Interviewer: The target is an N-acetylmuramoyl-L-alanine amidase from Nesterenkonia: MTQNVIWKTSPNRTVGRGGVAVDRIVIHYIVGNLAACDATFLNPDSQVSAHYGIGEGRIHQYVSVHNTAWHSGNFGFNQRSIGIEHSATPERPPTTQTLNMSIARCLTLCRQFNLNPLTAIVPHDSVVPTACPGTVDWEYIRDRTAAQM

The starting design is a 94-residue minibinder: MKKLENVKVLEVKTKKNEITYEDKDYKIVFVEQEIRGKDKNGKEVIKPIKEMVAFDKETDDALEPISPDSKYVYLSIEEQFKIVFEYIEELKKR

Folding the sequences together gives this model.
Amino acid sequence: MTQNVIWKTSPNRTVGRGGVAVDRIVIHYIVGNLAACDATFLNPDSQVSAHYGIGEGRIHQYVSVHNTAWHSGNFGFNQRSIGIEHSATPERPPTTQTLNMSIARCLTLCRQFNLNPLTAIVPHDSVVPTACPGTVDWEYIRDRTAAQM
Amino acid sequence: MKKLENVKVLEVKTKKNEITYEDKDYKIVFVEQEIRGKDKNGKEVIKPIKEMVAFDKETDDALEPISPDSKYVYLSIEEQFKIVFEYIEELKKR
């Protein structure tokens, strides 16, 4: 199942995961499009990143899944999780294509890390107070991923 | 990573994404990104980032050499390839 992921190295990451196993996938929205995601995550001054960004028919990877991305607002949770950003804003929900690509990536990750999507896939606002993931229907992503396991 | 210090990134454009090695389990891809941004004086700068990236073909997961003080991106593409190739060869021993 190849999605043709485009690698774009982010400087905003911690090498390794401190011996912590991956057991969560955190759903985010970009509050913008994929180009904005690229600019933010490649900018050293932003001090934020995620593992993946999905939008406009594309998927970019900024951090290896074996390293810690800076996405959740809680470092310990960053160590145990994979962050996925979605092209969306408060006014513009993600397209069906973006959701389908996210479901396919989540399916691959859950199989790779032996995760149950029903417990592993969580919204950003379950970790810290935030409006994220906004208009992204994270429950749809979770439930559709679980149905395809 | 130090390549982008003192640059406010405005745009990232993929210039190349080409397979340079492939076996049944892994591939190595040459990636070139063009970074458009501004330096600390507000002047426009355009900087290339060139990398050799290993991918796990089953997961399509990008693997990278790990180093806290990595000068990987300053190495020649040939040197980067050797590092990445050795990394995937070590993974096969696991």

Where do they meet?

Designer: The binder's strands cover the target's N-terminal stretch, including Val5, Trp7 and Lys8, with further contacts around target Leu42, Gln61 and Arg105. All structures and outcomes here are computed, not measured in the lab.

Interviewer: Would L4W+D61W+S67D be expected to raise or lower binding?

Designer: Lower it sharply, most likely. In the parent sequence, our best so far, Leu4 rests against target Leu42 and Pro44, Asp61 hydrogen-bonds to target Gln61, and Ser67 has no steady partner. The tryptophans may be too bulky, but no reliable complex emerges to confirm that.

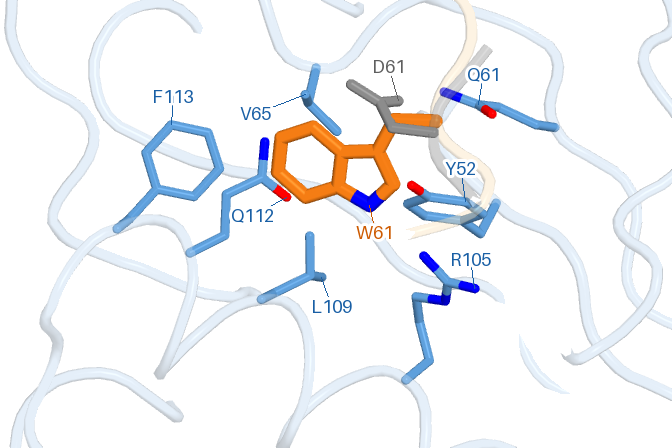
D61W laid onto the parent's pose near target Tyr52, Gln61 and Val65, with the old side chain gray, the new one orange and target residues blue. In every panel, a dashed line is a polar contact in that particular model; the text follows the consensus of the predictions, so the two can differ.

Interviewer: Would L10I+F55A+L63V hurt the binder's modelled grip?

Designer: Yes, badly, by the prediction, which cannot place the binder with confidence. Binder Leu10 and Leu63 hardly engage the target, while Phe55 covers target Val5. Losing that ring is a plausible cause, though untested alone.

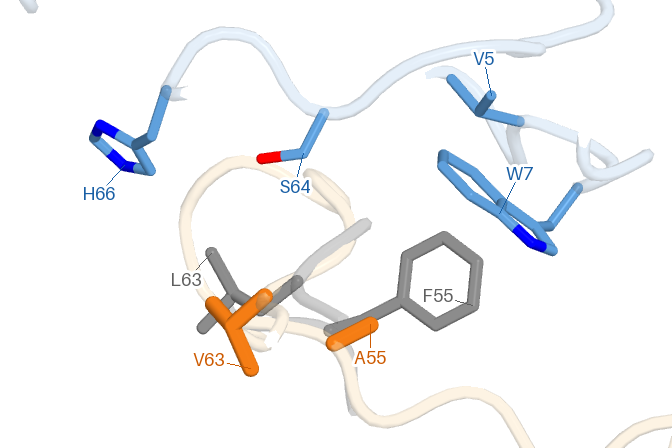
F55A+L63V, with target Val5, Trp7, Ser64 and His66.

Interviewer: With E5D+Q33E+A62L, is the binder predicted to hold on more firmly?

Designer: No, far less firmly in the model, with no dependable pose. Binder Glu5 is peripheral, but Gln33 hydrogen-bonds to target Trp7's backbone and Ala62 sits against that tryptophan. Glutamate lacks glutamine's amide donor, and leucine needs more room; either could matter.

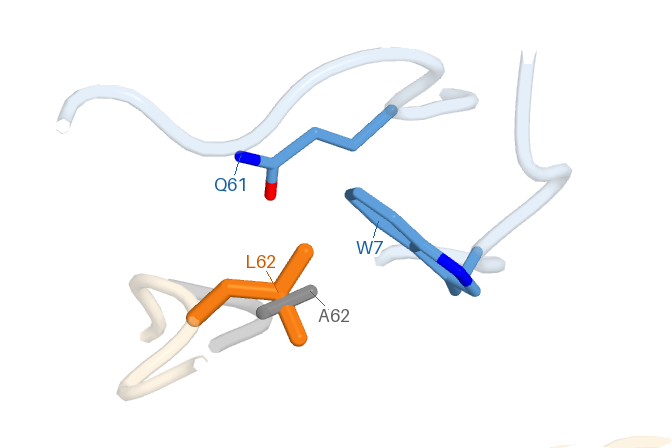
A62L beside target Trp7 and Gln61.

Interviewer: Would V9P+D61E+A62P help or hurt?

Designer: It is predicted to hurt greatly, leaving the pose uncertain. Binder Val9 normally meets target Ala39 and Asn43, and Ala62's backbone bonds to target Gln61. Both lie in strands, which proline tends to disrupt, so Glu61 cannot be judged separately.

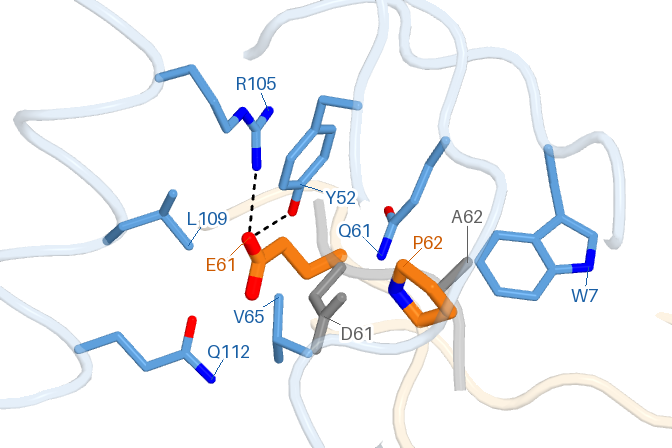
D61E+A62P near target Trp7, Tyr52 and Gln61.

Interviewer: Summarise the consequence of N17Q+S70N+Y74E.

Designer: Enhanced predicted binding, making this the parent sequence. Binder Asn17 only grazes target Ile6, whereas the longer Gln17 lies against it and hydrogen-bonds to the backbone of Val5 and Trp7. Binder Asn70 bonds to target Arg13 and Pro11's backbone, where serine had no steady contact. Position 74 stays off the interface. Both amides plausibly contribute.

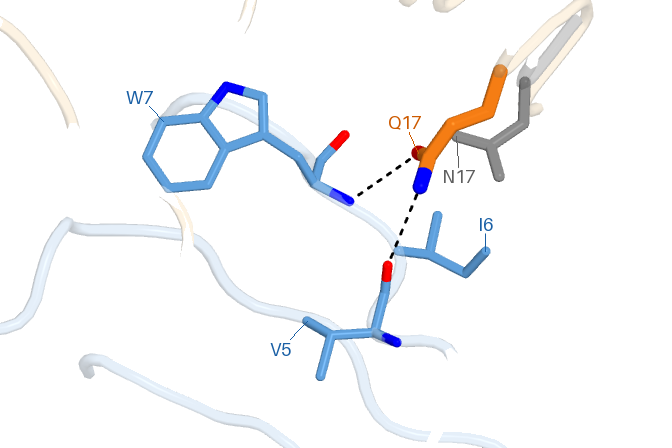
N17Q alongside target Val5, Ile6 and Trp7.

Interviewer: What's the verdict on V7Q+K8T+L10Q?

Designer: Very unfavourable, with much weaker modelled binding. All three positions merely brush target Asn43 or its neighbourhood, before and after, so their contacts explain little. Elsewhere, binder Met1 shifts away from target Pro11, Leu4 leaves Pro44 and Thr14 leaves Ile6, suggesting an indirect disturbance.

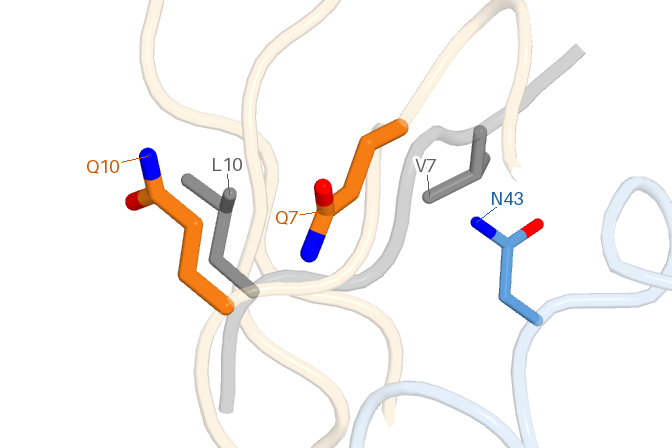
L10Q+V7Q near target Asn43.

Interviewer: Is M1W+T59D+N70D predicted to raise or lower binding?

Designer: Lower it, most likely. Binder Trp1 adds contact with target Ser10, but Asp59 loses threonine's packing on target Thr108 and its backbone bond to Arg105. Binder Asp70 forms a salt bridge with target Arg13 while giving up the Pro11 backbone bond. The gains apparently do not cover the losses.

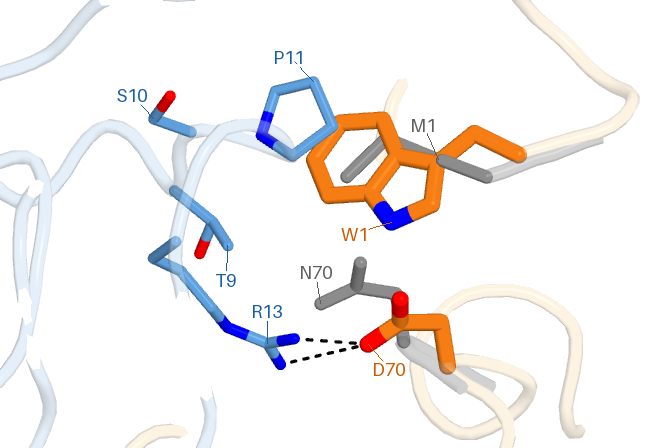
M1W+N70D, with target Thr9, Ser10, Pro11 and Arg13.

Interviewer: Would M1F+E51D+S67L weaken the computed grip?

Designer: Yes, it is expected to. Binder Phe1 also picks up target Ser10, and position 67 remains marginal. Binder Asp51 keeps glutamate's hydrogen bond to target Trp7 but no longer packs against Trp7 or Thr9, while binder Gln17 loses its Trp7 backbone bond. Shortening residue 51 may be responsible.

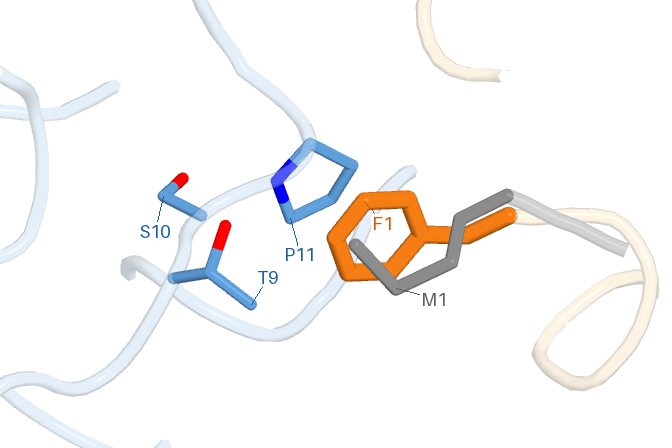
M1F beside target Thr9, Ser10 and Pro11.

Interviewer: Would D61Q be expected to give a firmer hold?

Designer: Yes, the predicted hold is firmer, and this replacement enters the parent sequence. Binder residue 61 keeps its hydrogen bond to target Tyr52 and its contact with Val65, while trading a bond to target Gln61 for one to Gln112. Binder Phe55 also gains contact with target Trp7. I infer that moderate extra reach without a charge suits this spot.

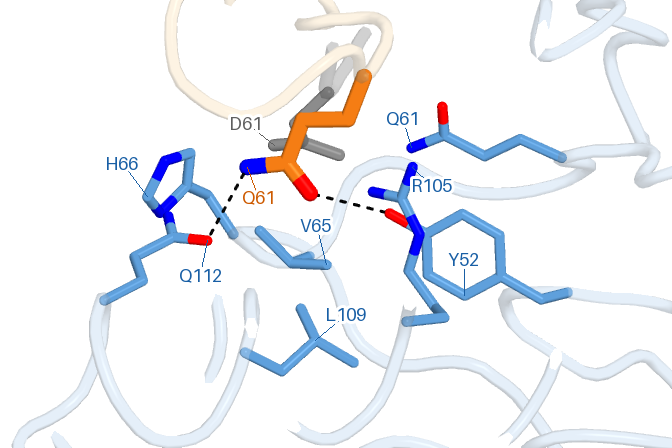
D61Q among target Tyr52, Gln61, Val65 and Gln112.

Interviewer: Does M1P+A62L+S67A help or hurt?

Designer: It hurts considerably in the prediction. Binder residue 1 still touches target Pro11, and 67 stays marginal. Leu62 adds contact with target Ser64 but loses alanine's backbone bond to target Gln61, and binder Phe55 comes off target Val5 and Trp7. Both designs containing Leu62 fare poorly, suggesting crowding, though neither isolates it.

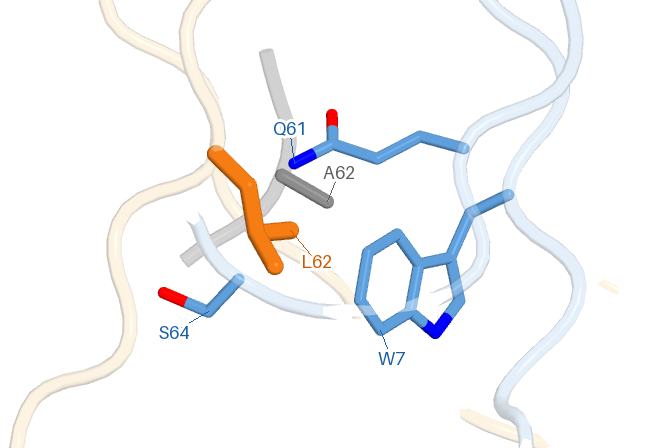
A62L, with target Trp7, Gln61 and Ser64.

Interviewer: What is the consequence of I66K?

Designer: Essentially unaltered predicted binding, so the parent sequence stays. Binder Ile66, in a loop, leans on target Val15, while lysine finds no steady partner. That hydrophobic contact seems dispensable.

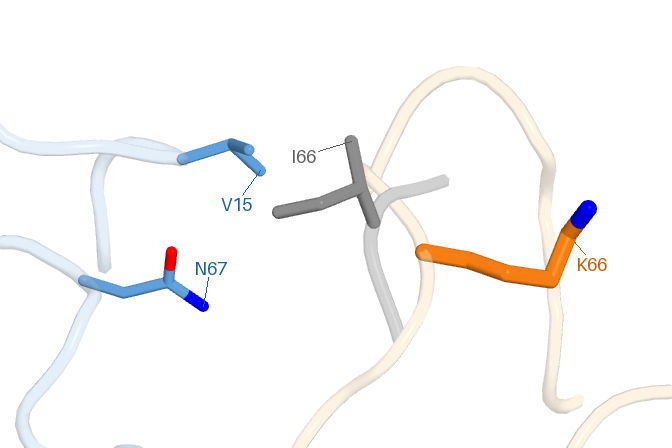
I66K near target Val15 and Asn67.

Interviewer: And the verdict on Q61M?

Designer: Neutral: computed binding is about the same, and the binder keeps Gln61. Methionine gives up the hydrogen bonds to target Tyr52 and Gln112, but retains Val65 and nestles against Thr108, Leu109 and Gln112. Packing seems able to substitute for polar bonding here.

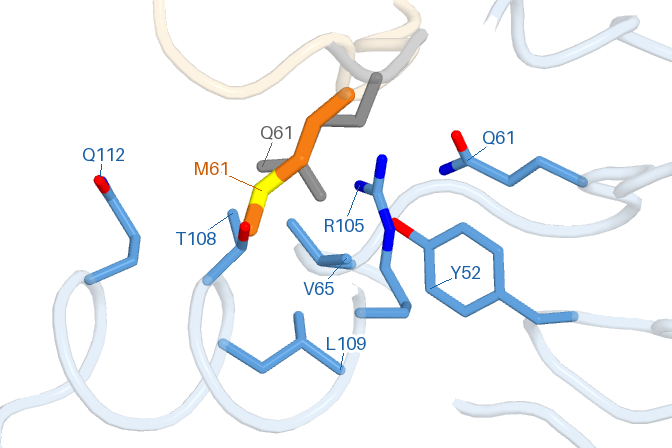
Q61M among target Tyr52, Val65, Thr108, Leu109 and Gln112.

Interviewer: Would N6G+I66P+I88V be expected to raise or lower binding?

Designer: Raise it, most likely, and all three join the parent sequence. None of the new residues steadily touches the target, and Pro66 gives up isoleucine's contact with target Val15. Binder Val31 does gain contact with target Trp7. Glycine and proline might favour helpful loop shapes, but the contacts leave the cause unclear.

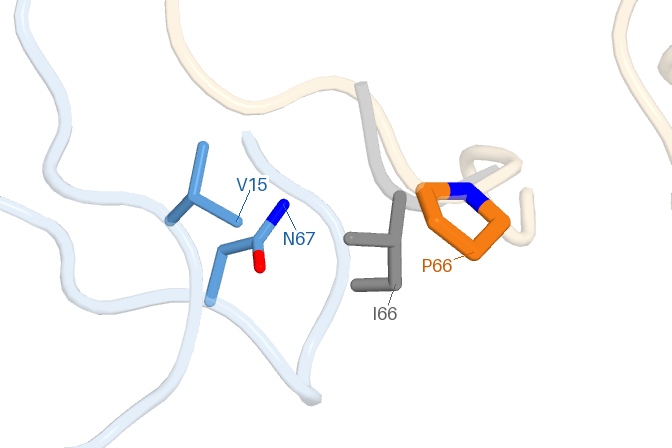
I66P near target Val15 and Asn67.

Interviewer: Would Q33R hurt the predicted grip?

Designer: Yes, the model has it weakening greatly. Binder Arg33 retains the bond to target Trp7's backbone but puts a positive charge beside target Lys8. Binder Gln17 also loses its hold on target Ile6 and Trp7, and Val31 leaves Trp7. Repulsion and added bulk are likely explanations.

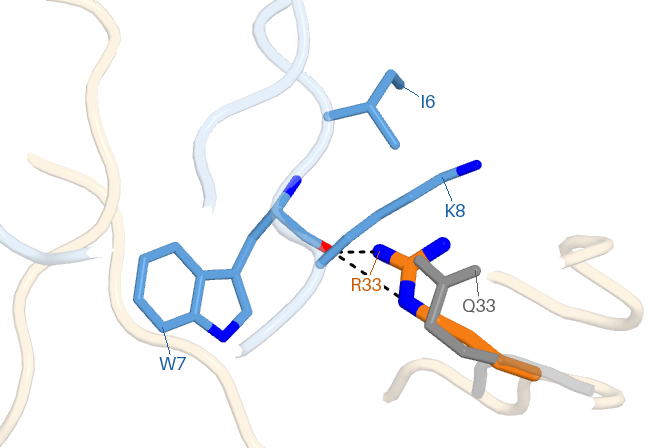
Q33R beside target Ile6, Trp7 and Lys8.

Interviewer: Is the V12K+V53F+N70W design expected to hold more firmly?

Designer: No, far less firmly by prediction, and no trustworthy pose appears. Binder Val12 normally fits among target Lys8, Asp38 and Leu42, Val53 touches Trp7, and Asn70 bonds to Pro11 and Arg13. Each replacement is larger, so any might overfill its site.

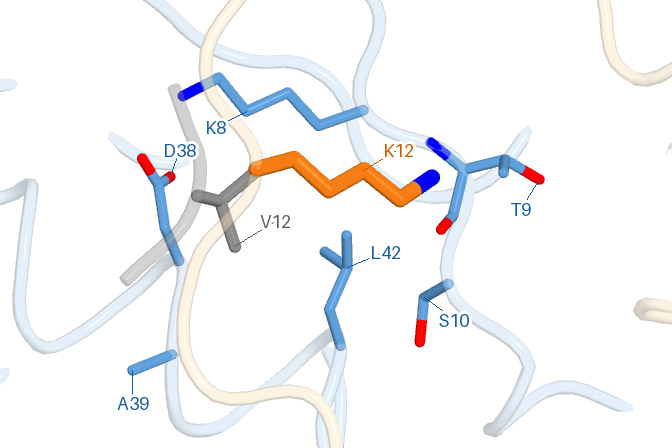
V12K laid onto the parent's pose near target Lys8, Asp38 and Leu42.

Interviewer: Would E51N help or hurt?

Designer: Hurt, and by a large predicted margin. Binder Glu51 both hydrogen-bonds to target Trp7 and packs against it, whereas asparagine scarcely reaches it. Binder Asn70 also loses its bond to target Pro11. Taken with the Asp51 design, this suggests that length matters, and perhaps charge too.

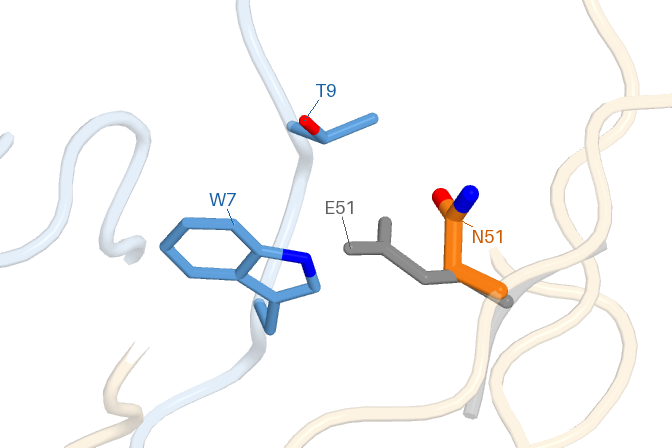
E51N near target Trp7 and Thr9.

Interviewer: Which design comes out best overall?

Designer: The one carrying N6G+N17Q+D61Q+I66P+S70N+Y74E+I88V, with a confidently modelled interface and far better predicted binding than the start: MKKLEGVKVLEVKTKKQEITYEDKDYKIVFVEQEIRGKDKNGKEVIKPIKEMVAFDKETDQALEPPSPDNKYVELSIEEQFKIVFEYVEELKKR

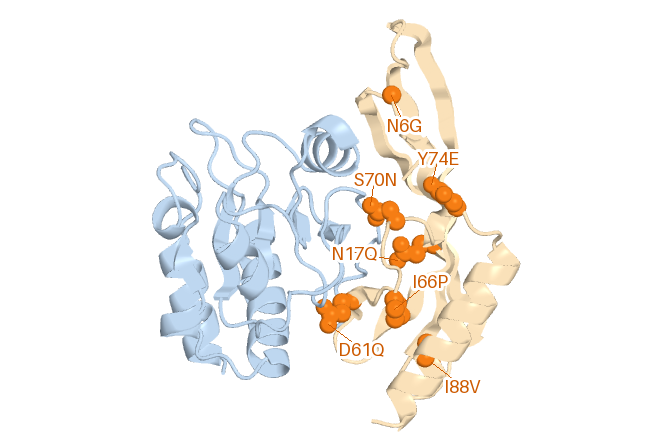
The whole final complex, with the target pale blue, the binder pale orange and side chains differing from the start as orange spheres.

Interviewer: What does this target want from a binder?

Designer: The predictions favour enclosing target Trp7 with binder Val31, Val53, Phe55, a small Ala62 and the long, acidic Glu51. They favour glutamines at binder 17 and 33 bonding to the target's N-terminal backbone, and a compact Val12 beside target Lys8. The best design also sets Asp60 against the target's first residues, and Glu64 and Asn70 against target Arg13. Binder position 61 suits a flexible, neutral glutamine or methionine, while 66 can do without its contact.

The clearest things to avoid are arginine at 33, next to target Lys8, and asparagine at 51. Prolines in strands and extra bulk at binder 12, 53 or 62 also look risky, though that evidence comes only from combined replacements.